User: The target is taurine dioxygenase from Balneolaceae: MEPNNPLIERQLIVDLLYGDENYMKEFAEASVDSFTEFQQHFKEALIKNDEIKLRNAGHKIKPVAQMMNLYHIVEMYEKSKDLIGTNNRDEIKQLIREMDTYCGKLLVELKEFI
The starting minibinder is: EEEEEEREIKRLLPFLKILERAFRRQRRKGKKISKAHITAGKDIAEYFEDFVKDDDVGDDENEEIIEEISEFIELLDEFAKNN
Where do they meet?

Reply: All structures and binding outcomes here are computed, not measured. The site is mostly helical. Binder helix 2 covers a largely nonpolar patch around target Phe27, Val64 and Met67 and reaches the target loop bearing Tyr18 and Asp20. Binder helix 3 runs from target Asp15 to His59 and Pro63.

User: Binder Arg11 forms a salt bridge with target Glu37, while binder Leu13 has no steady contact. In the model, do Arg11 to Ile and Leu13 to Ile tighten or loosen the complex?

Reply: They tighten the modelled complex, and this design becomes the parent sequence. Ile11 only grazes target Ser34 and Lys60, and Ile13 stays off the interface. Binder Ile44 gains target Leu16, and binder Glu8 leaves target Glu37, which may relieve repulsion.

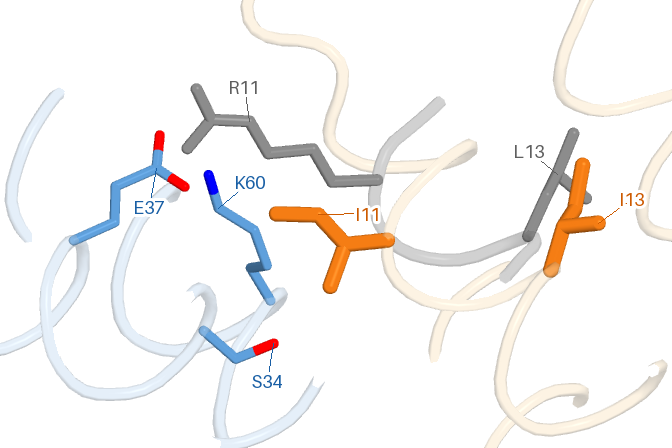
Arg11 to Ile and Leu13 to Ile, with old side chains gray, new ones orange, and target Ser34, Glu37 and Lys60 blue. These views use one predicted model apiece and draw its polar contacts as dashes; a bond that most other predictions lack is treated as absent in the text.

User: Binder Gln26 rests on target Tyr18. Binder His37 touches target Leu16 and hydrogen-bonds to Tyr18 and the Asp15 backbone. Are Gln26 to Arg and His37 to Gln likely to reinforce the interaction?

Reply: No, they likely undermine it severely. No reliable pose emerges, so contacts cannot explain the loss.

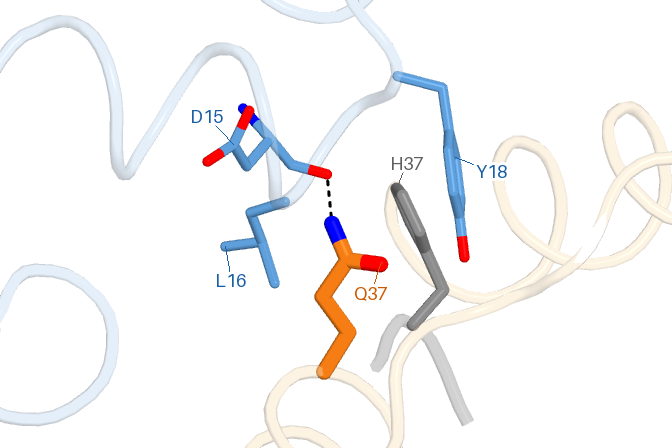
His37 to Gln beside target Asp15, Leu16 and Tyr18.

User: Binder Leu19 touches target Leu16, and binder Phe23 touches target Tyr18. With Leu19 to Val and Phe23 to Thr, is predicted affinity lost or gained?

Reply: Much predicted affinity is lost, and the binder's placement is uncertain. The smaller side chains may leave these target residues poorly covered.

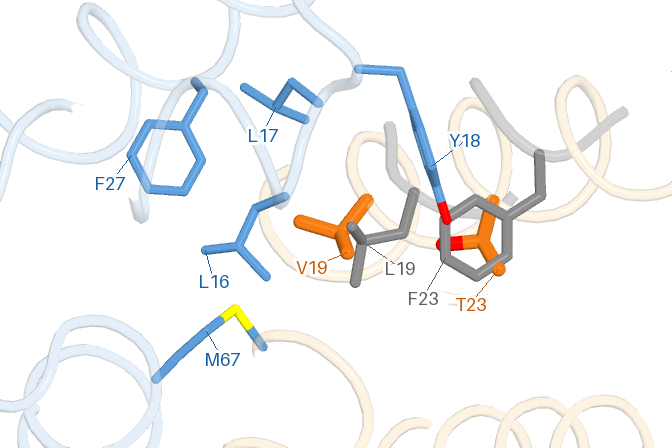
Leu19 to Val and Phe23 to Thr, with target Leu16, Leu17, Tyr18, Phe27 and Met67.

User: Binder Glu6 has no steady partner, Gln26 meets target Tyr18, and binder Asp54 hydrogen-bonds to target His59. Do Glu6 to Arg, Gln26 to Leu and Asp54 to Leu tighten or loosen the complex?

Reply: The modelled complex loosens greatly, with no dependable arrangement. Leucine cannot keep the side-chain hydrogen bond to target His59, which may contribute.

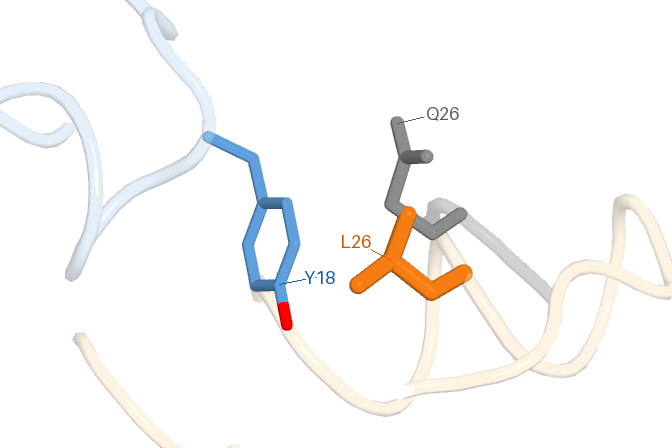
Gln26 to Leu beside target Tyr18.

User: Binder Tyr47 lies against target Pro63, Gln66 and Met67. Is Tyr47 to Asp, with Glu6 to Tyr off the interface, likely to reinforce the interaction?

Reply: No, the pair likely undermines it. Tyr6 finds no partner, and Asp47 only brushes target Pro63 and Gln66. Losing the ring's packing with nothing to compensate may be the cost.

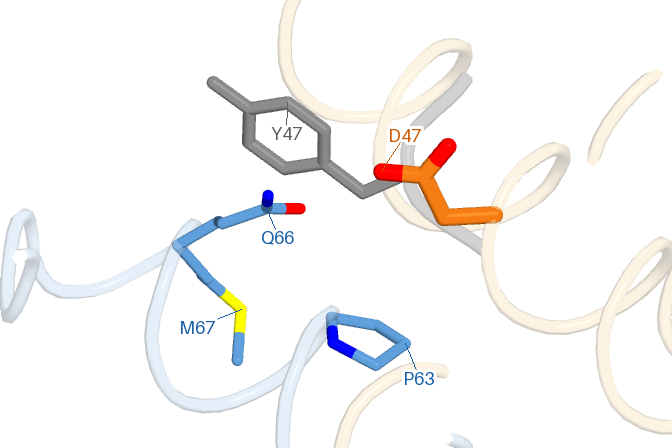
Tyr47 to Asp beside target Pro63, Gln66 and Met67.

User: Binder Ile44 touches target Leu16 and Met67, and binder Asp54 bonds to target His59. Does a design with Ile44 to Val and Asp54 to Gln lose or gain affinity?

Reply: It is predicted to lose a great deal, and cannot be placed reliably. Valine may be too short to span its partners, though either replacement could be responsible.

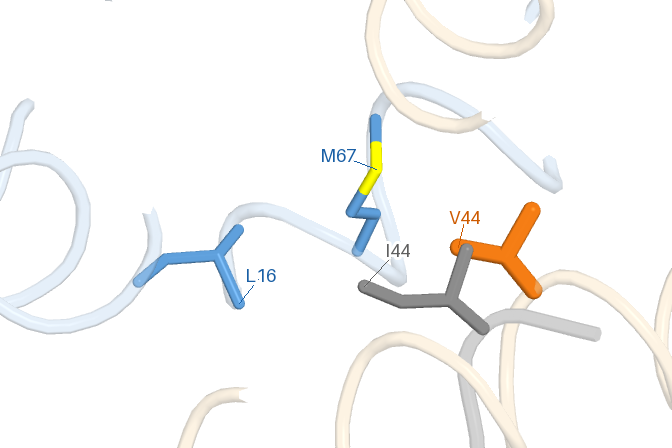
Ile44 to Val, overlaid on the earlier pose, with target Leu16 and Met67.

User: Binder Leu12 and Phe48 both rest on target Pro63. Do Leu12 to Met and Phe48 to Met tighten or loosen the complex?

Reply: They loosen it in the model. Met48 keeps target Pro63, but Met12 merely skims target Lys60. Flexible methionines may enclose the proline less snugly.

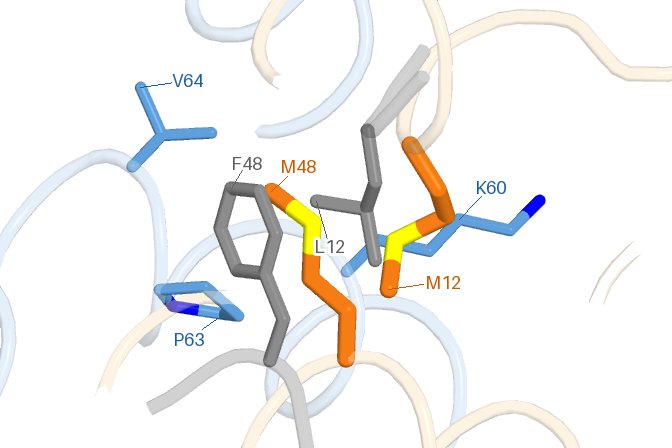
Phe48 to Met and Leu12 to Met, with target Lys60, Pro63 and Val64.

User: Binder Leu12 touches target Pro63, binder Phe51 covers target His59, Lys60 and Pro63, and binder Asp56 pairs with target Arg55. Are Leu12 to Tyr, Phe51 to Tyr and Asp56 to Glu likely to reinforce the interaction?

Reply: No, it is likely undermined. Both tyrosines touch only target Lys60, and Glu56 loses the salt bridge. Either that loss or reduced packing could explain it.

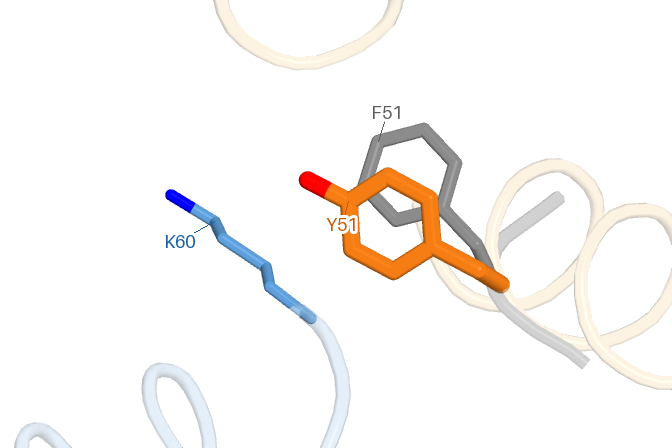
Phe51 to Tyr by target Lys60, with the old binder overlaid on the new pose.

User: Binder Ala22 sits against target Leu17 and Tyr23, binder Phe23 against target Tyr18, and binder Phe51 against target His59, Lys60 and Pro63. Do Ala22 to Gly, Phe23 to Leu and Phe51 to Leu lower or raise affinity?

Reply: Predicted affinity falls sharply, with no trustworthy pose. Glycine may destabilize the helix, and removing the rings probably costs packing.

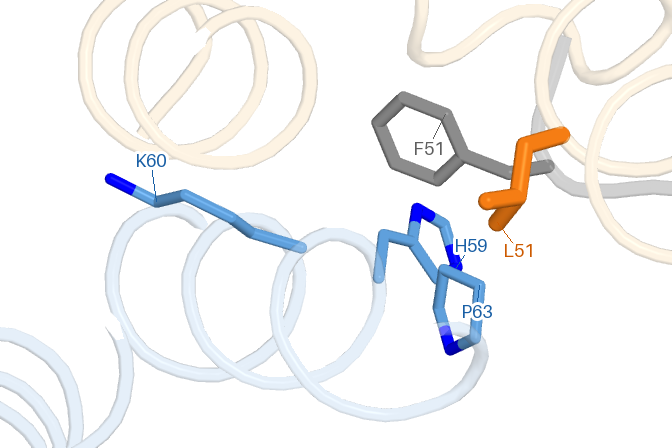
Phe51 to Leu, overlaid on the earlier pose, with target His59, Lys60 and Pro63.

User: Binder Ile18 nestles among target Leu17, Tyr23, Glu26 and Phe27, and binder Phe23 meets target Tyr18. Do Ile18 to Asn and Phe23 to Ile tighten or loosen the complex?

Reply: They loosen the computed complex greatly, leaving its geometry unresolved. Polar asparagine probably suits that largely greasy hollow poorly, though its effect is not isolated.

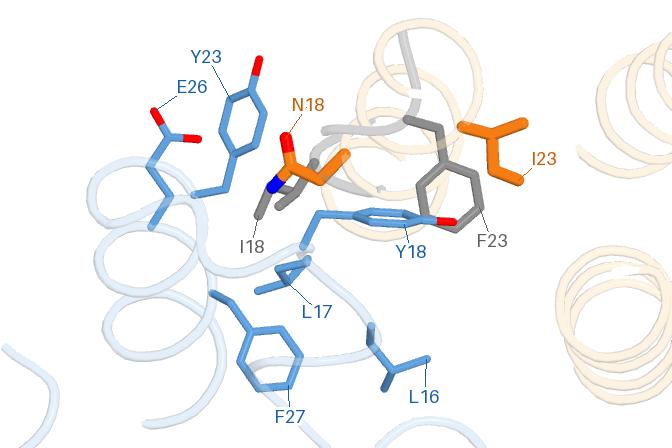
Ile18 to Asn and Phe23 to Ile, with target Leu16, Leu17, Tyr18, Tyr23, Glu26 and Phe27.

User: Binder Ala22 touches target Leu17 and Tyr23, and binder Arg25 forms a salt bridge with target Asp20. Are Ala22 to Phe and Arg25 to Met likely to reinforce the interaction?

Reply: No, they likely undermine it badly, and no convincing pose appears. Phenylalanine may crowd a tight space, and methionine cannot pair with a charge.

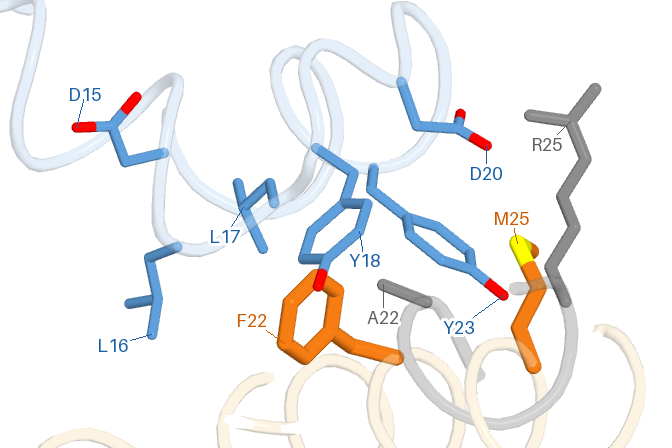
Ala22 to Phe and Arg25 to Met, with target residues including Leu17, Asp20 and Tyr23.

User: Binder Ala40 scarcely reaches target Leu16, while binder Tyr47 covers target Pro63, Gln66 and Met67. With Ala40 to Met and Tyr47 to Asp, is affinity lost or gained?

Reply: Predicted affinity is gained, making this the parent sequence. Met40 reaches target Met67, Asp47 has no lasting contact, and the binder Ser34 backbone bonds to target Tyr18. Since Asp47 also appears in an earlier losing design, methionine's longer nonpolar reach plausibly drives the gain.

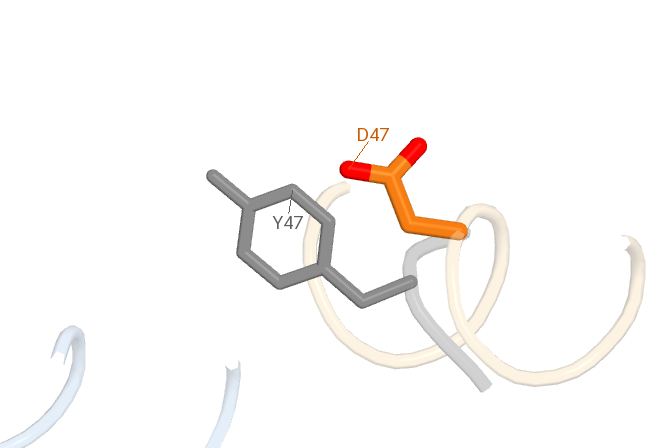
Tyr47 to Asp, with the old binder overlaid on the new pose and no target residue near enough to draw.

User: Binder Arg21 touches target Tyr23 and pairs with Glu26. Binder His37 touches target Asp15 and Leu16 and bonds to Tyr18. Do Arg21 to Glu and His37 to Gln tighten or loosen the complex?

Reply: They loosen the modelled complex. Gln37 bonds to the target Asp15 backbone and touches Tyr18. Glu21 keeps target Tyr23 but loses the salt bridge, and negative charge near target Glu26 is a likely penalty.

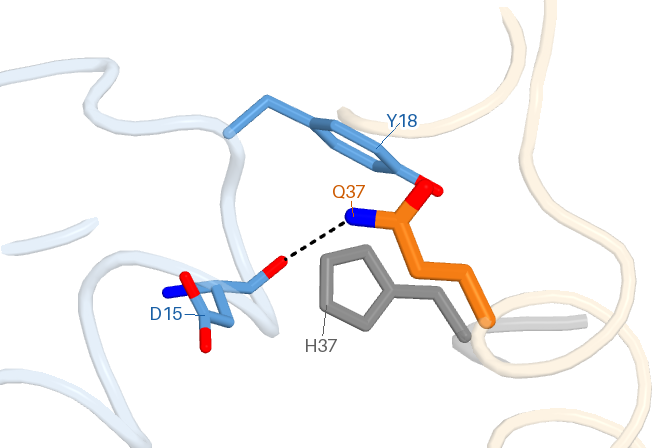
His37 to Gln by target Asp15 and Tyr18, with the old binder overlaid on the new pose.

User: Binder Glu6 still lacks a partner, and Arg21 meets target Tyr23 and Glu26. Are Glu6 to Tyr and Arg21 to Lys likely to reinforce the interaction?

Reply: Yes, it is likely reinforced, and both enter the parent sequence. Lys21 preserves the packing and salt bridge, Tyr6 stays clear of the target, and binder Phe15 adds target Ser34. These small shifts do not clearly explain the gain.

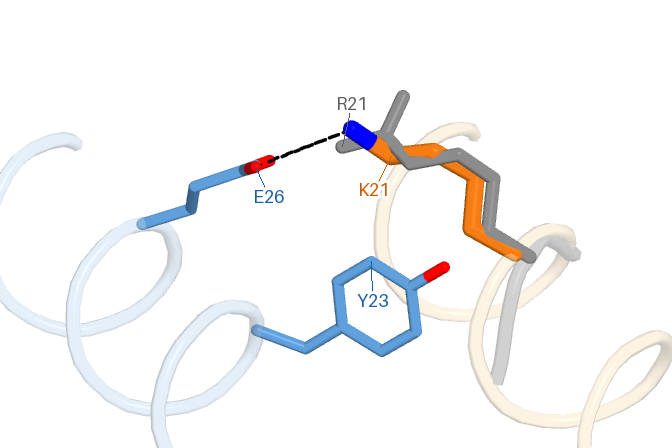
Arg21 to Lys beside target Tyr23 and Glu26.

User: Binder Phe15 sits among target Phe27, Ala30, Ser31, Ser34, Val64 and Met67. Binder Leu12 touches target Pro63, and binder Phe48 grazes that region. Do Leu12 to Ser, Phe15 to Trp and Phe48 to Tyr lower or raise affinity?

Reply: They lower predicted affinity steeply. Ser12 loses contact, Tyr48 meets target Pro63, and Trp15 touches only target Pro63 and Met67, suggesting it is too bulky for the pocket.

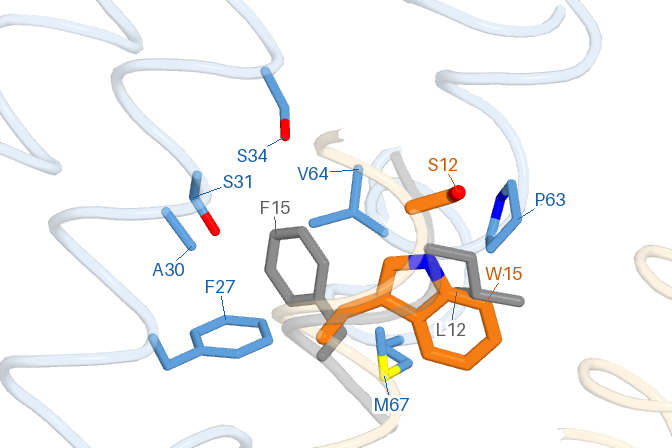
Phe15 to Trp and Leu12 to Ser, with target residues including Phe27, Pro63, Val64 and Met67.

User: Binder Arg25 pairs with target Asp20 and touches Tyr23, binder Gln26 meets target Tyr18, and binder His37 meets target Asp15, Leu16 and Tyr18. Do Arg25 to Lys, Gln26 to Arg and His37 to Gln tighten or loosen the complex?

Reply: They tighten it in the model, giving a new parent sequence. Lys25 keeps its partners and adds packing against target Asp20. Gln37 bonds to the target Asp15 backbone, and binder Ala22, Arg26, Ile33 and Gln37 surround target Tyr18, although binder Lys21 loses its salt bridge. Arg26 with Gln37 fares very poorly in an earlier design, so Lys25 or the intervening replacements probably change how that pair fits.

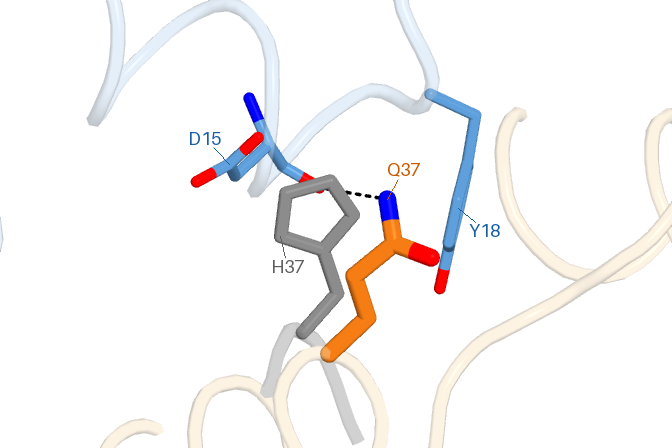
His37 to Gln by target Asp15 and Tyr18, with the old binder overlaid on the new pose.

User: Binder Phe15 contacts target Phe27, Ala30, Ser31, Val64 and Met67, while binder Ile65 is off the interface. Are Phe15 to Leu and Ile65 to Leu likely to reinforce the interaction?

Reply: No, they likely undermine it greatly. Leu65 stays away, Leu15 misses target Ser31 and Met67, and binder Ile11 and Leu12 lose packing too. Leucine probably underfills the pocket.

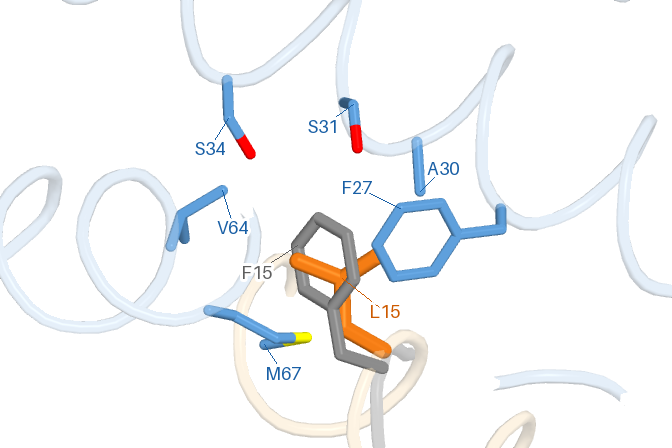
Phe15 to Leu among target Phe27, Ala30, Ser31, Ser34, Val64 and Met67.

User: Binder Ile18 touches target Tyr23, Glu26 and Phe27, and binder Phe48 touches target Pro63 and Met67. With Ile18 to Val and Phe48 to Val, is affinity lost or gained?

Reply: A large loss is predicted. Val18 trades target Phe27 for Leu17, and Val48 loses contact. New polar bonds from binder Lys21 and Gln37 apparently cannot offset the missing nonpolar bulk.

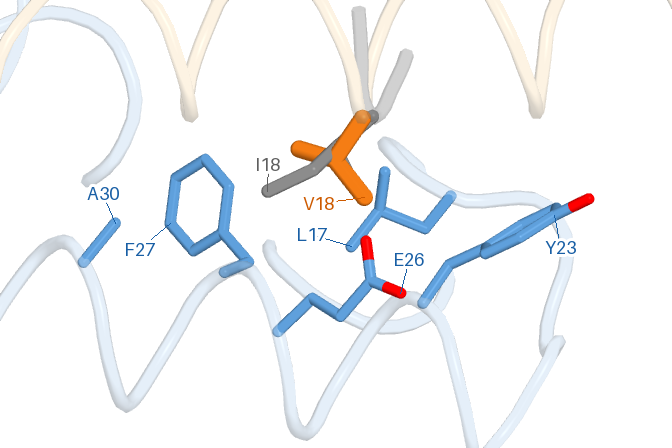
Ile18 to Val among target Leu17, Tyr23, Glu26, Phe27 and Ala30.

User: Binder Leu12 rests on target Pro63, and binder Phe15 fills the pocket by target Phe27. Do Leu12 to Met and Phe15 to Leu tighten or loosen the complex?

Reply: They loosen the modelled complex greatly. Met12 shifts to target Lys60, and Leu15 again misses target Ser31 and Met67, supporting the inference that the ring matters.

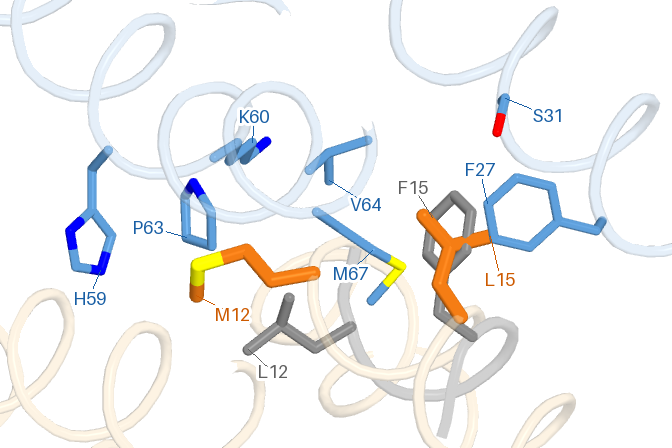
Phe15 to Leu and Leu12 to Met, with target residues including Phe27, Ser31, Lys60, Pro63 and Met67.

User: Which design is best overall?

Reply: It carries Glu6 to Tyr, Arg11 to Ile, Leu13 to Ile, Arg21 to Lys, Arg25 to Lys, Gln26 to Arg, His37 to Gln, Ala40 to Met and Tyr47 to Asp. It is predicted to bind far better than the start, with a confidently modelled interface.

Its sequence is: EEEEEYREIKILIPFLKILEKAFRKRRRKGKKISKAQITMGKDIAEDFEDFVKDDDVGDDENEEIIEEISEFIELLDEFAKNN

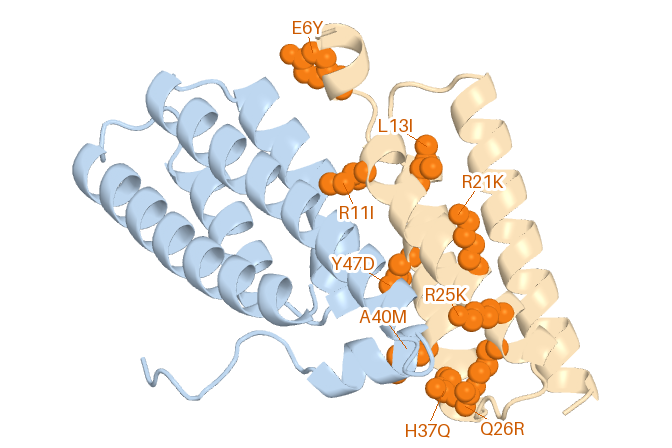
The final complex, with the target pale blue, the binder pale orange and replaced side chains as orange spheres.

User: What does this target want from a binder?

Reply: The predictions favor a closely fitted nonpolar core, though grouped replacements make each preference an inference. On helix 2, that means Phe15 in the pocket of target Phe27, Val64 and Met67, Ile18 against target Phe27, Leu19 against target Leu16, and a small Ala22. Binder Leu12, Phe48 and Phe51 cover target Pro63. Binder Ile44 spans target Leu16 and Met67, while the long binder Met40 ends up against target Leu12, Asp15 and Leu16.

At the rim, they favor positive side chains at binder positions 21 and 25, near target Glu26 and Asp20, a hydrogen-bonding side chain at binder position 37, and enclosure of target Tyr18 by binder Phe23 and its neighbors. They disfavor designs that shrink core side chains or make them polar, change the size of binder Phe15 or Ala22, or put negative charge beside target Glu26.